Side-chain replacements in an antibody Fv modelled against an alpha-D-phosphohexomutase domain

The target is the alpha-D-phosphohexomutase alpha/beta/alpha domain-containing protein from the Parcubacteria group.

Target sequence, possibly one domain of the protein (residues cited without a prefix): MAEIFRANDIRGLYLSEINKALAFKVGEALANIFADGIVVIAHDARRGAKVLTEALVEGFQRGWKEQRKIHALKIIGLATTPMFYFFVNRFKASGGVMVTASHNPPEYNGFKIVKEGAVVLSPAIIKESIRN

Starting Fv (heavy chain H: and light chain L:, each numbered sequentially): VH: EVQLQESGPSLVKPSQTLSLTCSVTGDSIAEDEWSWIRKFPGNKLEYMGYIDVDGDAQYHPSLKSRISITRDTSKNQYYLQLNSVTTEDTATYYCARSNLKYWGQGTSVTVSS VL: DIVLTQSPATLSVTPGDSVSLSCRASQSVDKFFHWYQQKSHESPRLLIKYIILLESGIPSRFSGSGSGTDFTLSINSVETEDFGMYFCQQSYVFPYTFGGGTKLEIK

A model of the two together, with the target as the first chain:
């Protein structure tokens, strides 16, 4: 768990470290962190991308349900990291998550998290919320 | 819209292999996880297992010795094989996406001599 | 395996009544807990996911609550189309398991 929380993203081996349960918890925790507004969600072409994205979205939805807040998800689907940043800025989103492990080997996956302006948000901010 | 449909025999003799097909339309099976669930007489549901995005299957421990779940992504189908069936395998069999939002209609299978 | 115990086994009500269905897990399932409805000759239908999250298209008279090991499905003002079987399910630890069901029937 702790080894997957890197300085600039969450990443690890798909299934054993990065799985649906983690994706759900990331979304739920970020629902508490991001300001009111739009959240952009994207993924790359890695295996498990759709499975992880769906769980991430469900985590956001549950977190927002508990807060009784109104938010909008912009789920843009398959995208490159520059496209993801572009849409975060285009929508003036309060945050975004991209399901990706950059150029790691194909058995890896993860989450890149940004706040307003597509500024990288350290995953340390949600690590304690997820430790369970 | 994702749709699933089971097909296969409705009657299988004891000791034979039950073979079922799930045909999926509206999405590619290669990018998701797909399950088999069965409902016994008396309304007991059992999650039999699933096949993941890598084509690897996970099985309920009680079935592990006689179950196989496989897929053919070119046909957009996945399959259940259950070996050495007994009358206790009589059930309605469902295919479903692993998050259990989309289900097939179910197929009734009777194991009887 | 995590055992889910549903109670009552049968609940007989008149349309317009409000009801609660209980499900208890033999160990914590965190938030990975879901409710399904199944009517005669139909496939199960997902009602509520992650304890509280209403699935799209499900009427707002359905709600879920609970935590850890104790969970409740509530139906506010039961309608005639609500009669049938209700199952709880956990997706925390494989093998995933279902409860034994509660039959909601007309009085």
């Amino acid at each position: 768990m702790a080894e997957i929380f890197r300085a600039n993203d969450i990443r690890g081996l798909y299934l054993s470290e990065i799985n649906k349960a983690l994706a759900f918890k990331v979304g739920e925790a970020l629902a508490n962190i991001f300001a009111d507004g739009i959240v952009v969600i994207a993924h790359d072409a890695r295996r498990g991308a759709k499975v992880l994205t769906e769980a991430l979205v469900e985590g956001f939805q549950r977190g927002w349900k508990e807060q009784r807040k109104i938010h909008a998800l912009k789920i843009i689907g398959l995208a490159t990291t520059p496209m993801f940043y572009f849409f975060v800025n285009r929508f003036k989103a309060s945050g975004g998550v991209m399901v990706t492990a950059s150029h790691n080997p194909p058995e890896y996956n993860g989450f890149k998290i940004v706040k307003e302006g597509a500024v990288v948000l350290s995953p340390a901010i949600i690590k304690e919320s997820i430790r369970n | 819209e994702v749709q699933l449909q089971e097909s296969g025999p409705s009657l299988v003799k004891p000791s034979q292999t039950l073979s079922l097909t799930c045909s999926v339309t509206g999405d590619s099976i290669a990018e998701d996880e797909w399950s088999w669930i069965r409902k016994f007489p008396g309304n007991k549901l059992e999650y039999m297992g699933y096949i993941d995005v890598d084509g690897d299957a996970q099985y309920h421990p009680s079935l592990k010795s006689r179950i196989s779940i496989t897929r053919d992504t070119s046909k957009n189908q996945y399959y259940l094989q259950l070996n050495s069936v007994t009358t206790e395998d009589t059930a309605t069999y469902y295919c479903a996406r692993s998050n259990l939002k989309y289900w097939g209609q179910g197929t009734s299978v009777t194991v009887s001599s | 395996d995590i055992v889910l115990t549903q109670s009552p086994a049968t609940l007989s009500v008149t349309p317009g009544d409000s009801v609660s269905l209980s499900c208890r897990a033999s160990q914590s399932v965190d938030k990975f807990f879901h409710w399904y409805q199944q009517k005669s000759h139909e496939s199960p239908r997902l009602l509520i996911k992650y304890i509280i999250l209403l699935e799209s298209g499900i009427p707002s008279r359905f709600s879920g609550s609970g935590s850890g090991t104790d969970f409740t499905l509530s139906i506010n003002s039961v309608e005639t189309e609500d009669f049938g079987m209700y199952f709880c399910q956990q997706s925390y630890v494989f093998p995933y398991t279902f409860g034994g069901g509660t039959k909601l029937e007309i009085k």

All structures and binding outcomes described here are computational predictions, and none comes from an assay.

The first variant carries the replacement H:D27T in CDR-H1, where H:Asp27 forms a salt bridge with the target's Lys50. This replacement in the binder is predicted to leave binding about as it is, and the starting design remains the running best. The threonine makes no lasting contact with the target, and H:Val53 loses its packing against Gly48. The salt bridge seems dispensable, perhaps because H:Glu31 also pairs with Lys50.

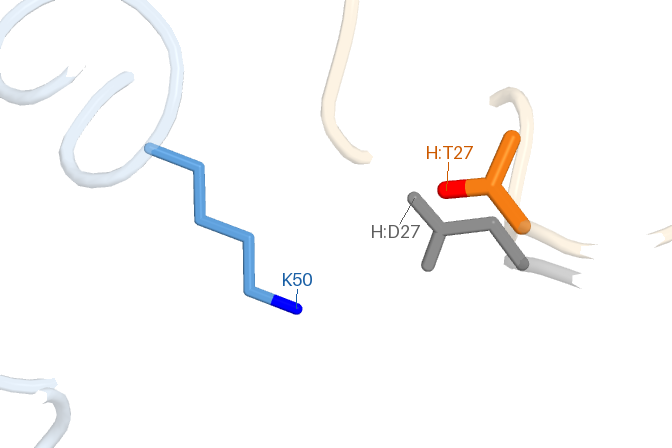
H:D27T beside the target's Lys50, with the old side chain in gray, the new one in orange and target residues in blue. Here and below, any dashes link polar atoms that lie close in one sampled model; the text follows the consensus of the predictions, so the two can differ.

The next variant combines H:D27Y with L:D30S in CDR-L1, replacing the aspartates that pair with Lys50 and Lys25, respectively. In this binder, the two replacements greatly reduce predicted binding and are not kept. No reliable pose emerges, so the new contacts are unknown. Since threonine is tolerated in place of H:Asp27, the bulk of tyrosine, the loss of the Lys25 salt bridge or both may be responsible.

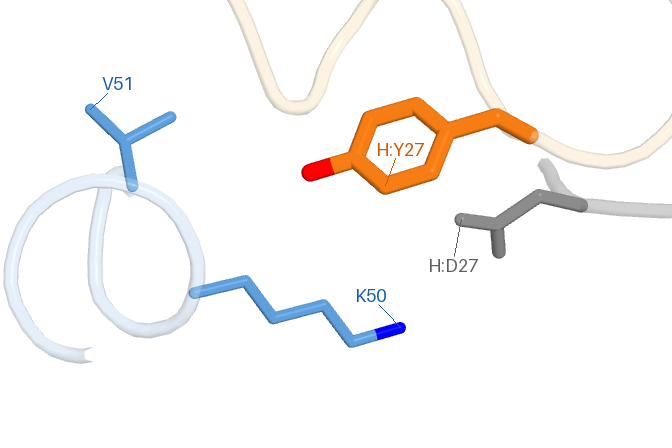
H:D27Y with the target's Lys50 and Val51.

In CDR-H2, H:D52W replaces an aspartate that only grazes Leu15, a loop residue of the target. The predicted effect on binding is detrimental, and the variant is set aside. Tryptophan does pack against Leu15, but the salt bridges from H:Asp54 to Arg47 and from L:Asp30 to Lys25 disappear. The large ring may shift the Fv enough to cost more than its new contact provides.

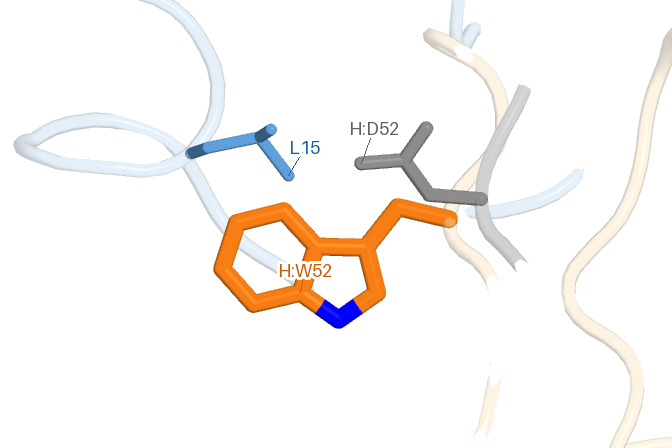
H:D52W with the target's Leu15.

L:K31Y is next tested together with L:E55A. L:Lys31 lies against Phe24, Glu28 and Arg62, pairing with Glu28 despite the nearby positive charge of Arg62, whereas L:Glu55 has no persistent target contact. The computed outcome for engagement of the target is a large loss, and neither replacement is retained. The complex cannot be modelled with confidence. Removal of the Glu28 salt bridge is a plausible cause, although an indirect effect of the alanine cannot be excluded.

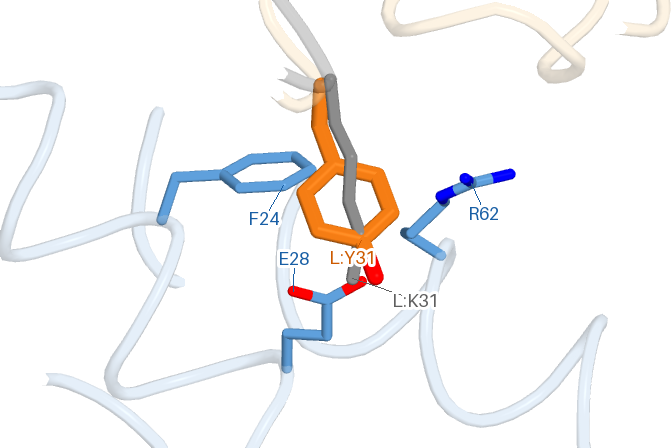
L:K31Y with the target's Phe24, Glu28 and Arg62.

Another variant pairs H:D52L, at the aspartate that skims Leu15, with L:L53V, at a CDR-L2 leucine resting on Gln61. The predicted affinity conferred by the pair roughly equals that of the running best, which stays unchanged. H:Leu52 packs against Leu15, and L:Val53 against Gln61 and Arg62, while H:Val53 leaves Gly48 and H:Asp54 loses its salt bridge with Arg47. These gains and losses may cancel.

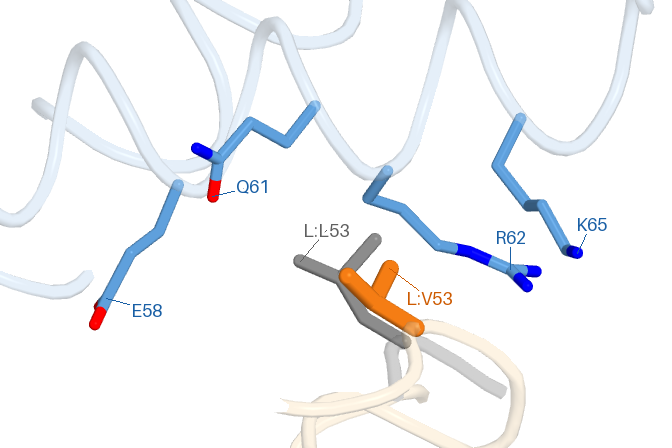
L:L53V with the target's Glu58, Gln61, Arg62 and Lys65.

H:D52E lengthens the same aspartate near Leu15 and comes with L:L54Q, at a leucine with no regular target contact. These replacements in the binder are predicted to strengthen binding, and both enter the running best. H:Glu52 packs against Leu15, L:Gln54 remains out of contact, and L:Tyr50 gains packing on Arg62. Meanwhile H:Val53 leaves Tyr14, and the salt bridge from H:Asp54 to Arg47 is lost. Glutamate may offer useful reach while keeping its charge, but tryptophan and leucine also reach Leu15, so that contact alone does not explain the gain. Neither replacement can be credited separately.

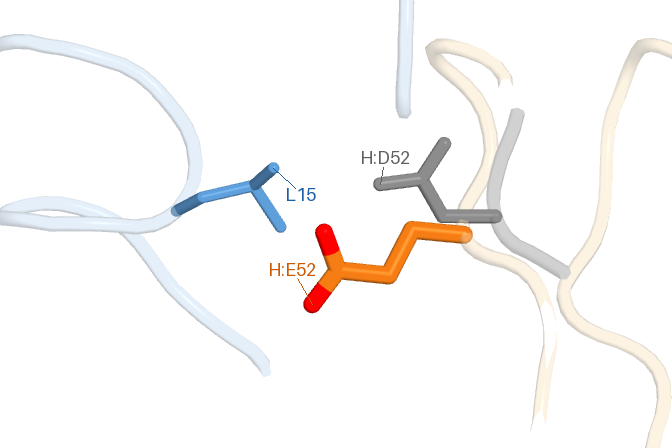
H:D52E with the target's Leu15.

On this background, H:D32Y replaces a CDR-H1 aspartate that sits close to the like-charged Glu54 of the target. In this binder, H:D32Y boosts predicted binding and is carried forward. The tyrosine packs against Lys50. The replacement probably both relieves repulsion from Glu54 and supplies a flat ring to lie along the aliphatic part of the lysine.

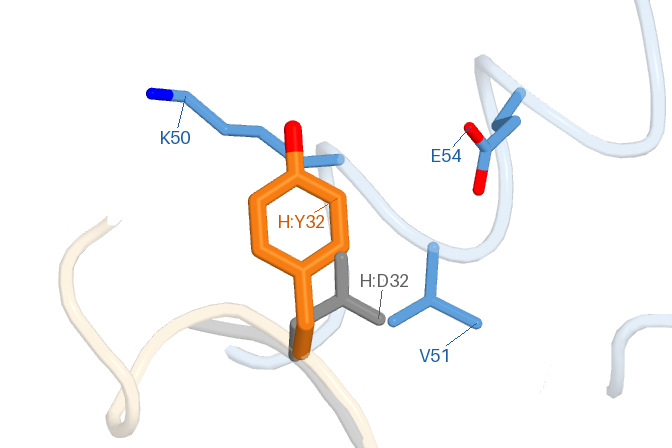
H:D32Y with the target's Lys50, Val51 and Glu54.

The following variant joins H:S98R in CDR-H3 to L:F32I in CDR-L1. The serine makes only glancing contact with Lys20, while the phenylalanine covers Ala21, Phe24 and Lys25 on a target helix. Their modelled effect on binding is strongly detrimental, and both are discarded. No dependable pose is obtained. Arginine could bring bulk and positive charge too close to Lys20, and isoleucine could cover the helix less well than an aromatic ring, but the two effects cannot be separated.

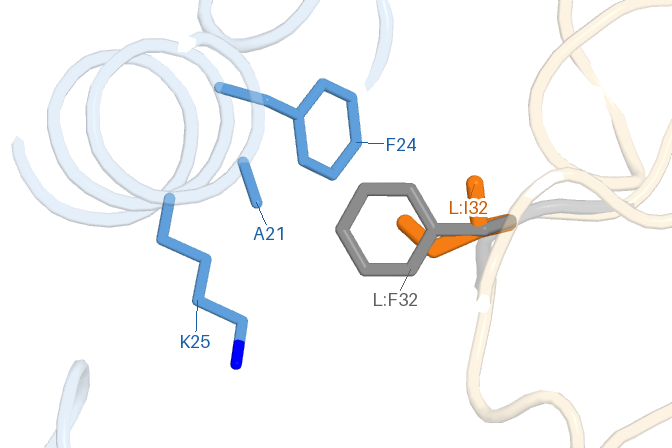
L:F32I with the target's Ala21, Phe24 and Lys25, shown by laying the variant onto the earlier design's pose.

H:Y32F removes the hydroxyl from the tyrosine that lies against Lys50. The predicted outcome for engagement of the target is essentially no change, so tyrosine stays. Phenylalanine packs against Lys50 as well, which suggests that the hydroxyl contributes little.

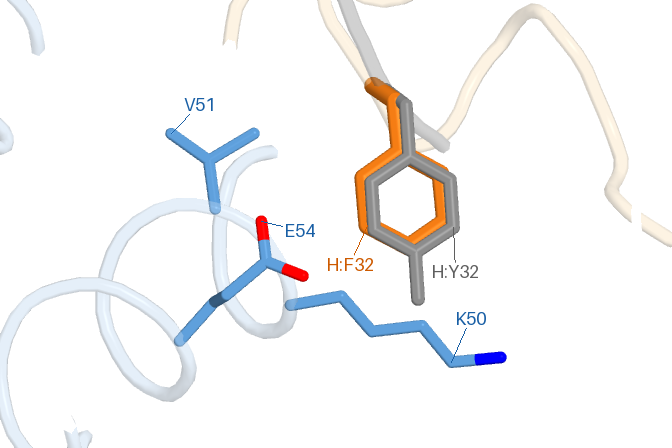
H:Y32F with the target's Lys50, Val51 and Glu54.

H:Y32E instead exchanges that ring on Lys50 for an acidic side chain. The computed affinity conferred by H:Y32E trails that of the running best, and tyrosine is again retained. Glutamate loses the packing and sits near Glu54, as the original aspartate does. Although a lysine is close by, this position appears to suit a neutral aromatic residue better than an acid.

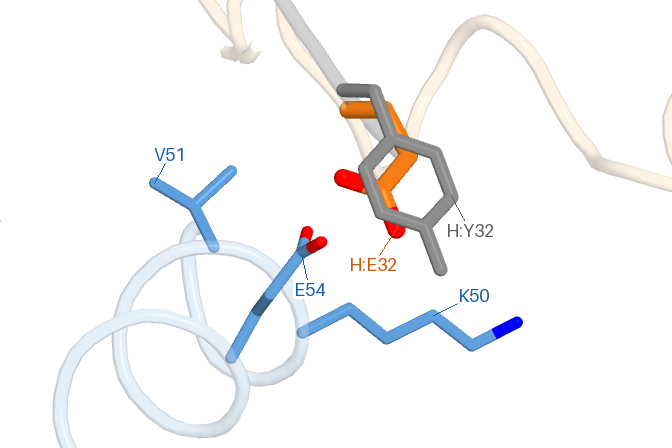
H:Y32E with the target's Lys50, Val51 and Glu54.

L:Y50N alters a CDR-L2 tyrosine that packs against Phe24, Glu58 and Arg62, with a hydrogen bond to Glu58 and a backbone hydrogen bond to Arg62. This replacement in the binder is expected to weaken binding and is not adopted. Asparagine keeps only the Phe24 contact. Elsewhere, L:Phe32 leaves Lys25 and L:Ile52 leaves Glu66, while H:Val53, L:Lys31 and L:Leu53 gain packing on Tyr14, Phe24 and Lys65, respectively. The shorter side chain apparently cannot span the target residues that tyrosine links, and the rearrangement does not compensate.

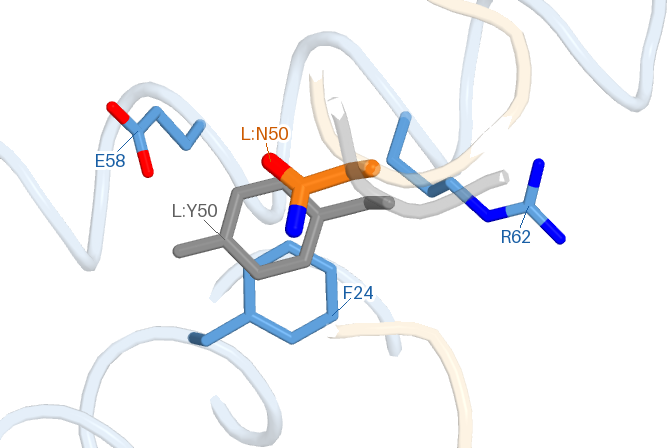
L:Y50N with the target's Phe24, Glu58 and Arg62.

H:D54F replaces a CDR-H2 aspartate that, in the running best, only brushes Leu15 and Arg47. In this binder, H:D54F boosts modelled binding and becomes part of the running best. Phenylalanine packs against Tyr14 and Arg47, the neighboring H:Val53 gains packing on both, and H:Glu33 forms a hydrogen bond with Tyr14. With its salt bridge already gone, the aspartate probably offers little, whereas a ring can lie against aromatic and guanidinium groups and may seat CDR-H2 more closely on the target's loops.

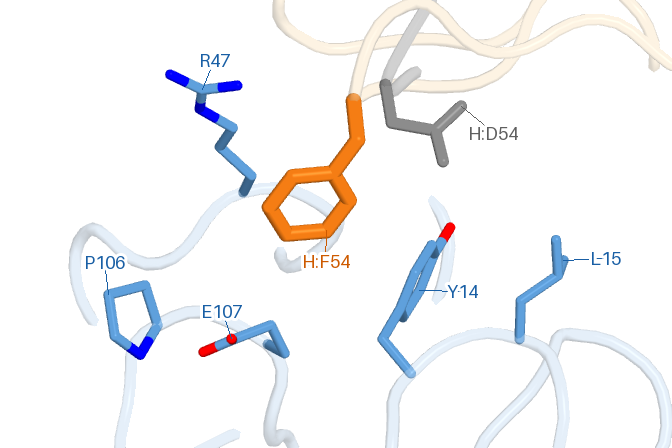
H:D54F with the target's Tyr14, Leu15, Arg47, Pro106 and Glu107.

In CDR-H3, H:R97K replaces the arginine that forms a salt bridge with Glu54. The predicted effect on binding is about neutral, and arginine is kept. Lysine makes the same salt bridge, so the positive charge seems to matter more than the group that carries it.

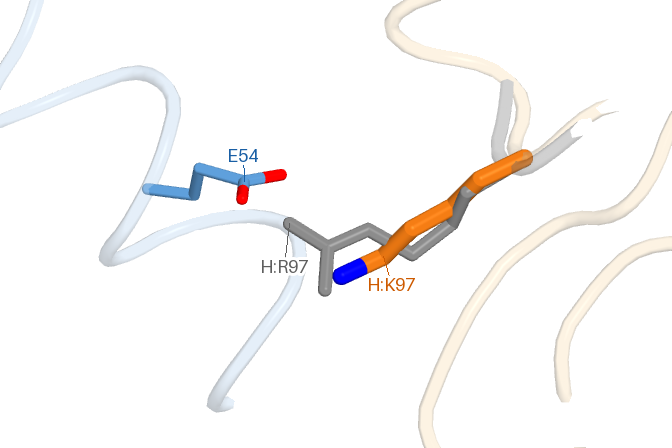
H:R97K with the target's Glu54.

L:L53Y puts an aromatic ring in place of the leucine that now packs against Gln61 and Arg62. The computed outcome for engagement of the target is a loss, and leucine remains. Tyrosine retains Gln61 but exchanges Arg62 for Lys65. Valine, tolerated earlier alongside another replacement, does contact Arg62, so a compact aliphatic side chain may fit this stretch of helix better.

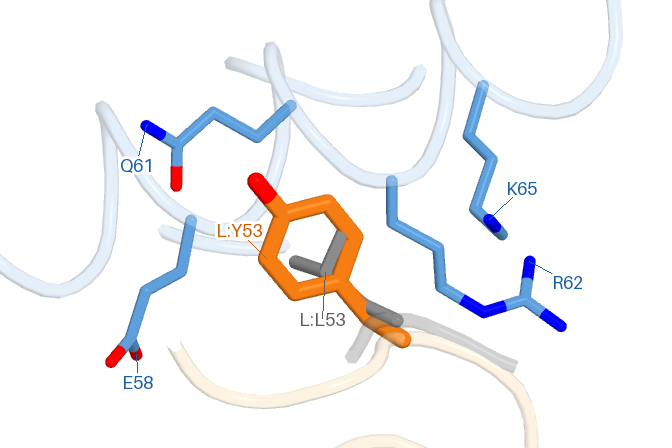
L:L53Y with the target's Glu58, Gln61, Arg62 and Lys65.

H:Y32E is then combined with H:F54Q, replacing the tyrosine on Lys50 and the phenylalanine on Tyr14 and Arg47. The predicted affinity conferred by the pair trails that of the running best, and neither is kept. H:Glu32 again lies near the like-charged Glu54, and H:Gln54 packs only against Arg47. H:Glu33 loses its hydrogen bond to Tyr14, and H:Val53 its packing on Tyr14 and Arg47, which suggests that these contacts depend on the phenylalanine. Because H:Y32E is unfavorable by itself, the share of the loss due to glutamine is uncertain.

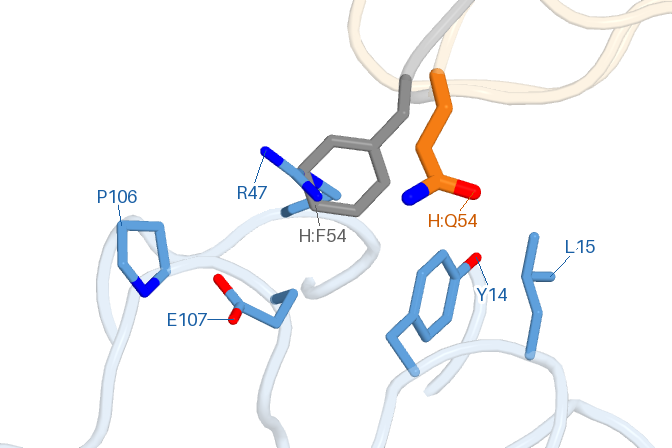
H:F54Q with the target's Tyr14, Leu15, Arg47, Pro106 and Glu107.

The best design overall carries H:D32Y, H:D52E, H:D54F and L:L54Q. It is predicted to bind far better than the starting Fv, and its interface is modelled with confidence.

Final sequence: VH: EVQLQESGPSLVKPSQTLSLTCSVTGDSIAEYEWSWIRKFPGNKLEYMGYIEVFGDAQYHPSLKSRISITRDTSKNQYYLQLNSVTTEDTATYYCARSNLKYWGQGTSVTVSS VL: DIVLTQSPATLSVTPGDSVSLSCRASQSVDKFFHWYQQKSHESPRLLIKYIILQESGIPSRFSGSGSGTDFTLSINSVETEDFGMYFCQQSYVFPYTFGGGTKLEIK

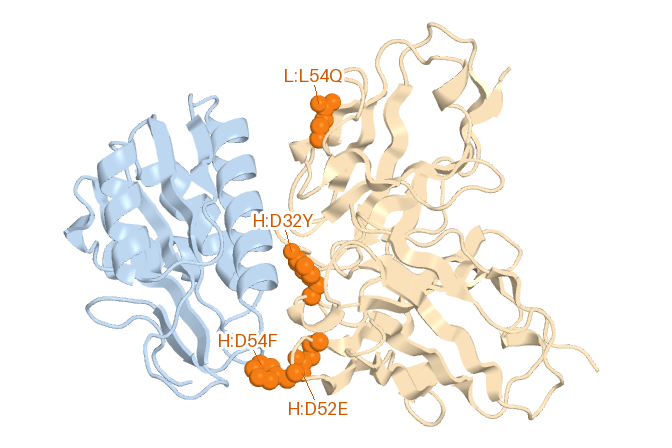
The final complex, with the target in pale blue, the binder in pale orange and the side chains that differ from the start as orange spheres.

For this target, the predictions favor aromatic rings at H:32, against Lys50, and at H:54, against Tyr14 and Arg47, together with a tyrosine at L:50 spanning Phe24, Glu58 and Arg62. They support arginine or lysine at H:97 opposite Glu54 and a compact aliphatic residue at L:53 on Gln61 and Arg62. Glutamate at H:52, beside Leu15, is favored in combination with glutamine at L:54, while the charge at H:27 appears dispensable.

The modelled interface also rests on salt bridges from H:Glu31 to Lys50, H:Glu33 to Lys20, L:Asp30 to Lys25, L:Lys31 to Glu28 and L:Lys49 to Glu58, and on L:Phe32 covering Ala21, Phe24 and Lys25, although none of these residues is varied alone. The predictions argue against an acid at H:32, tryptophan at H:52, tyrosine at L:53 and a short polar residue at L:50. They also favor leaving L:Asp30, L:Lys31 and L:Phe32 intact, since each paired replacement involving one of them brings a large predicted loss.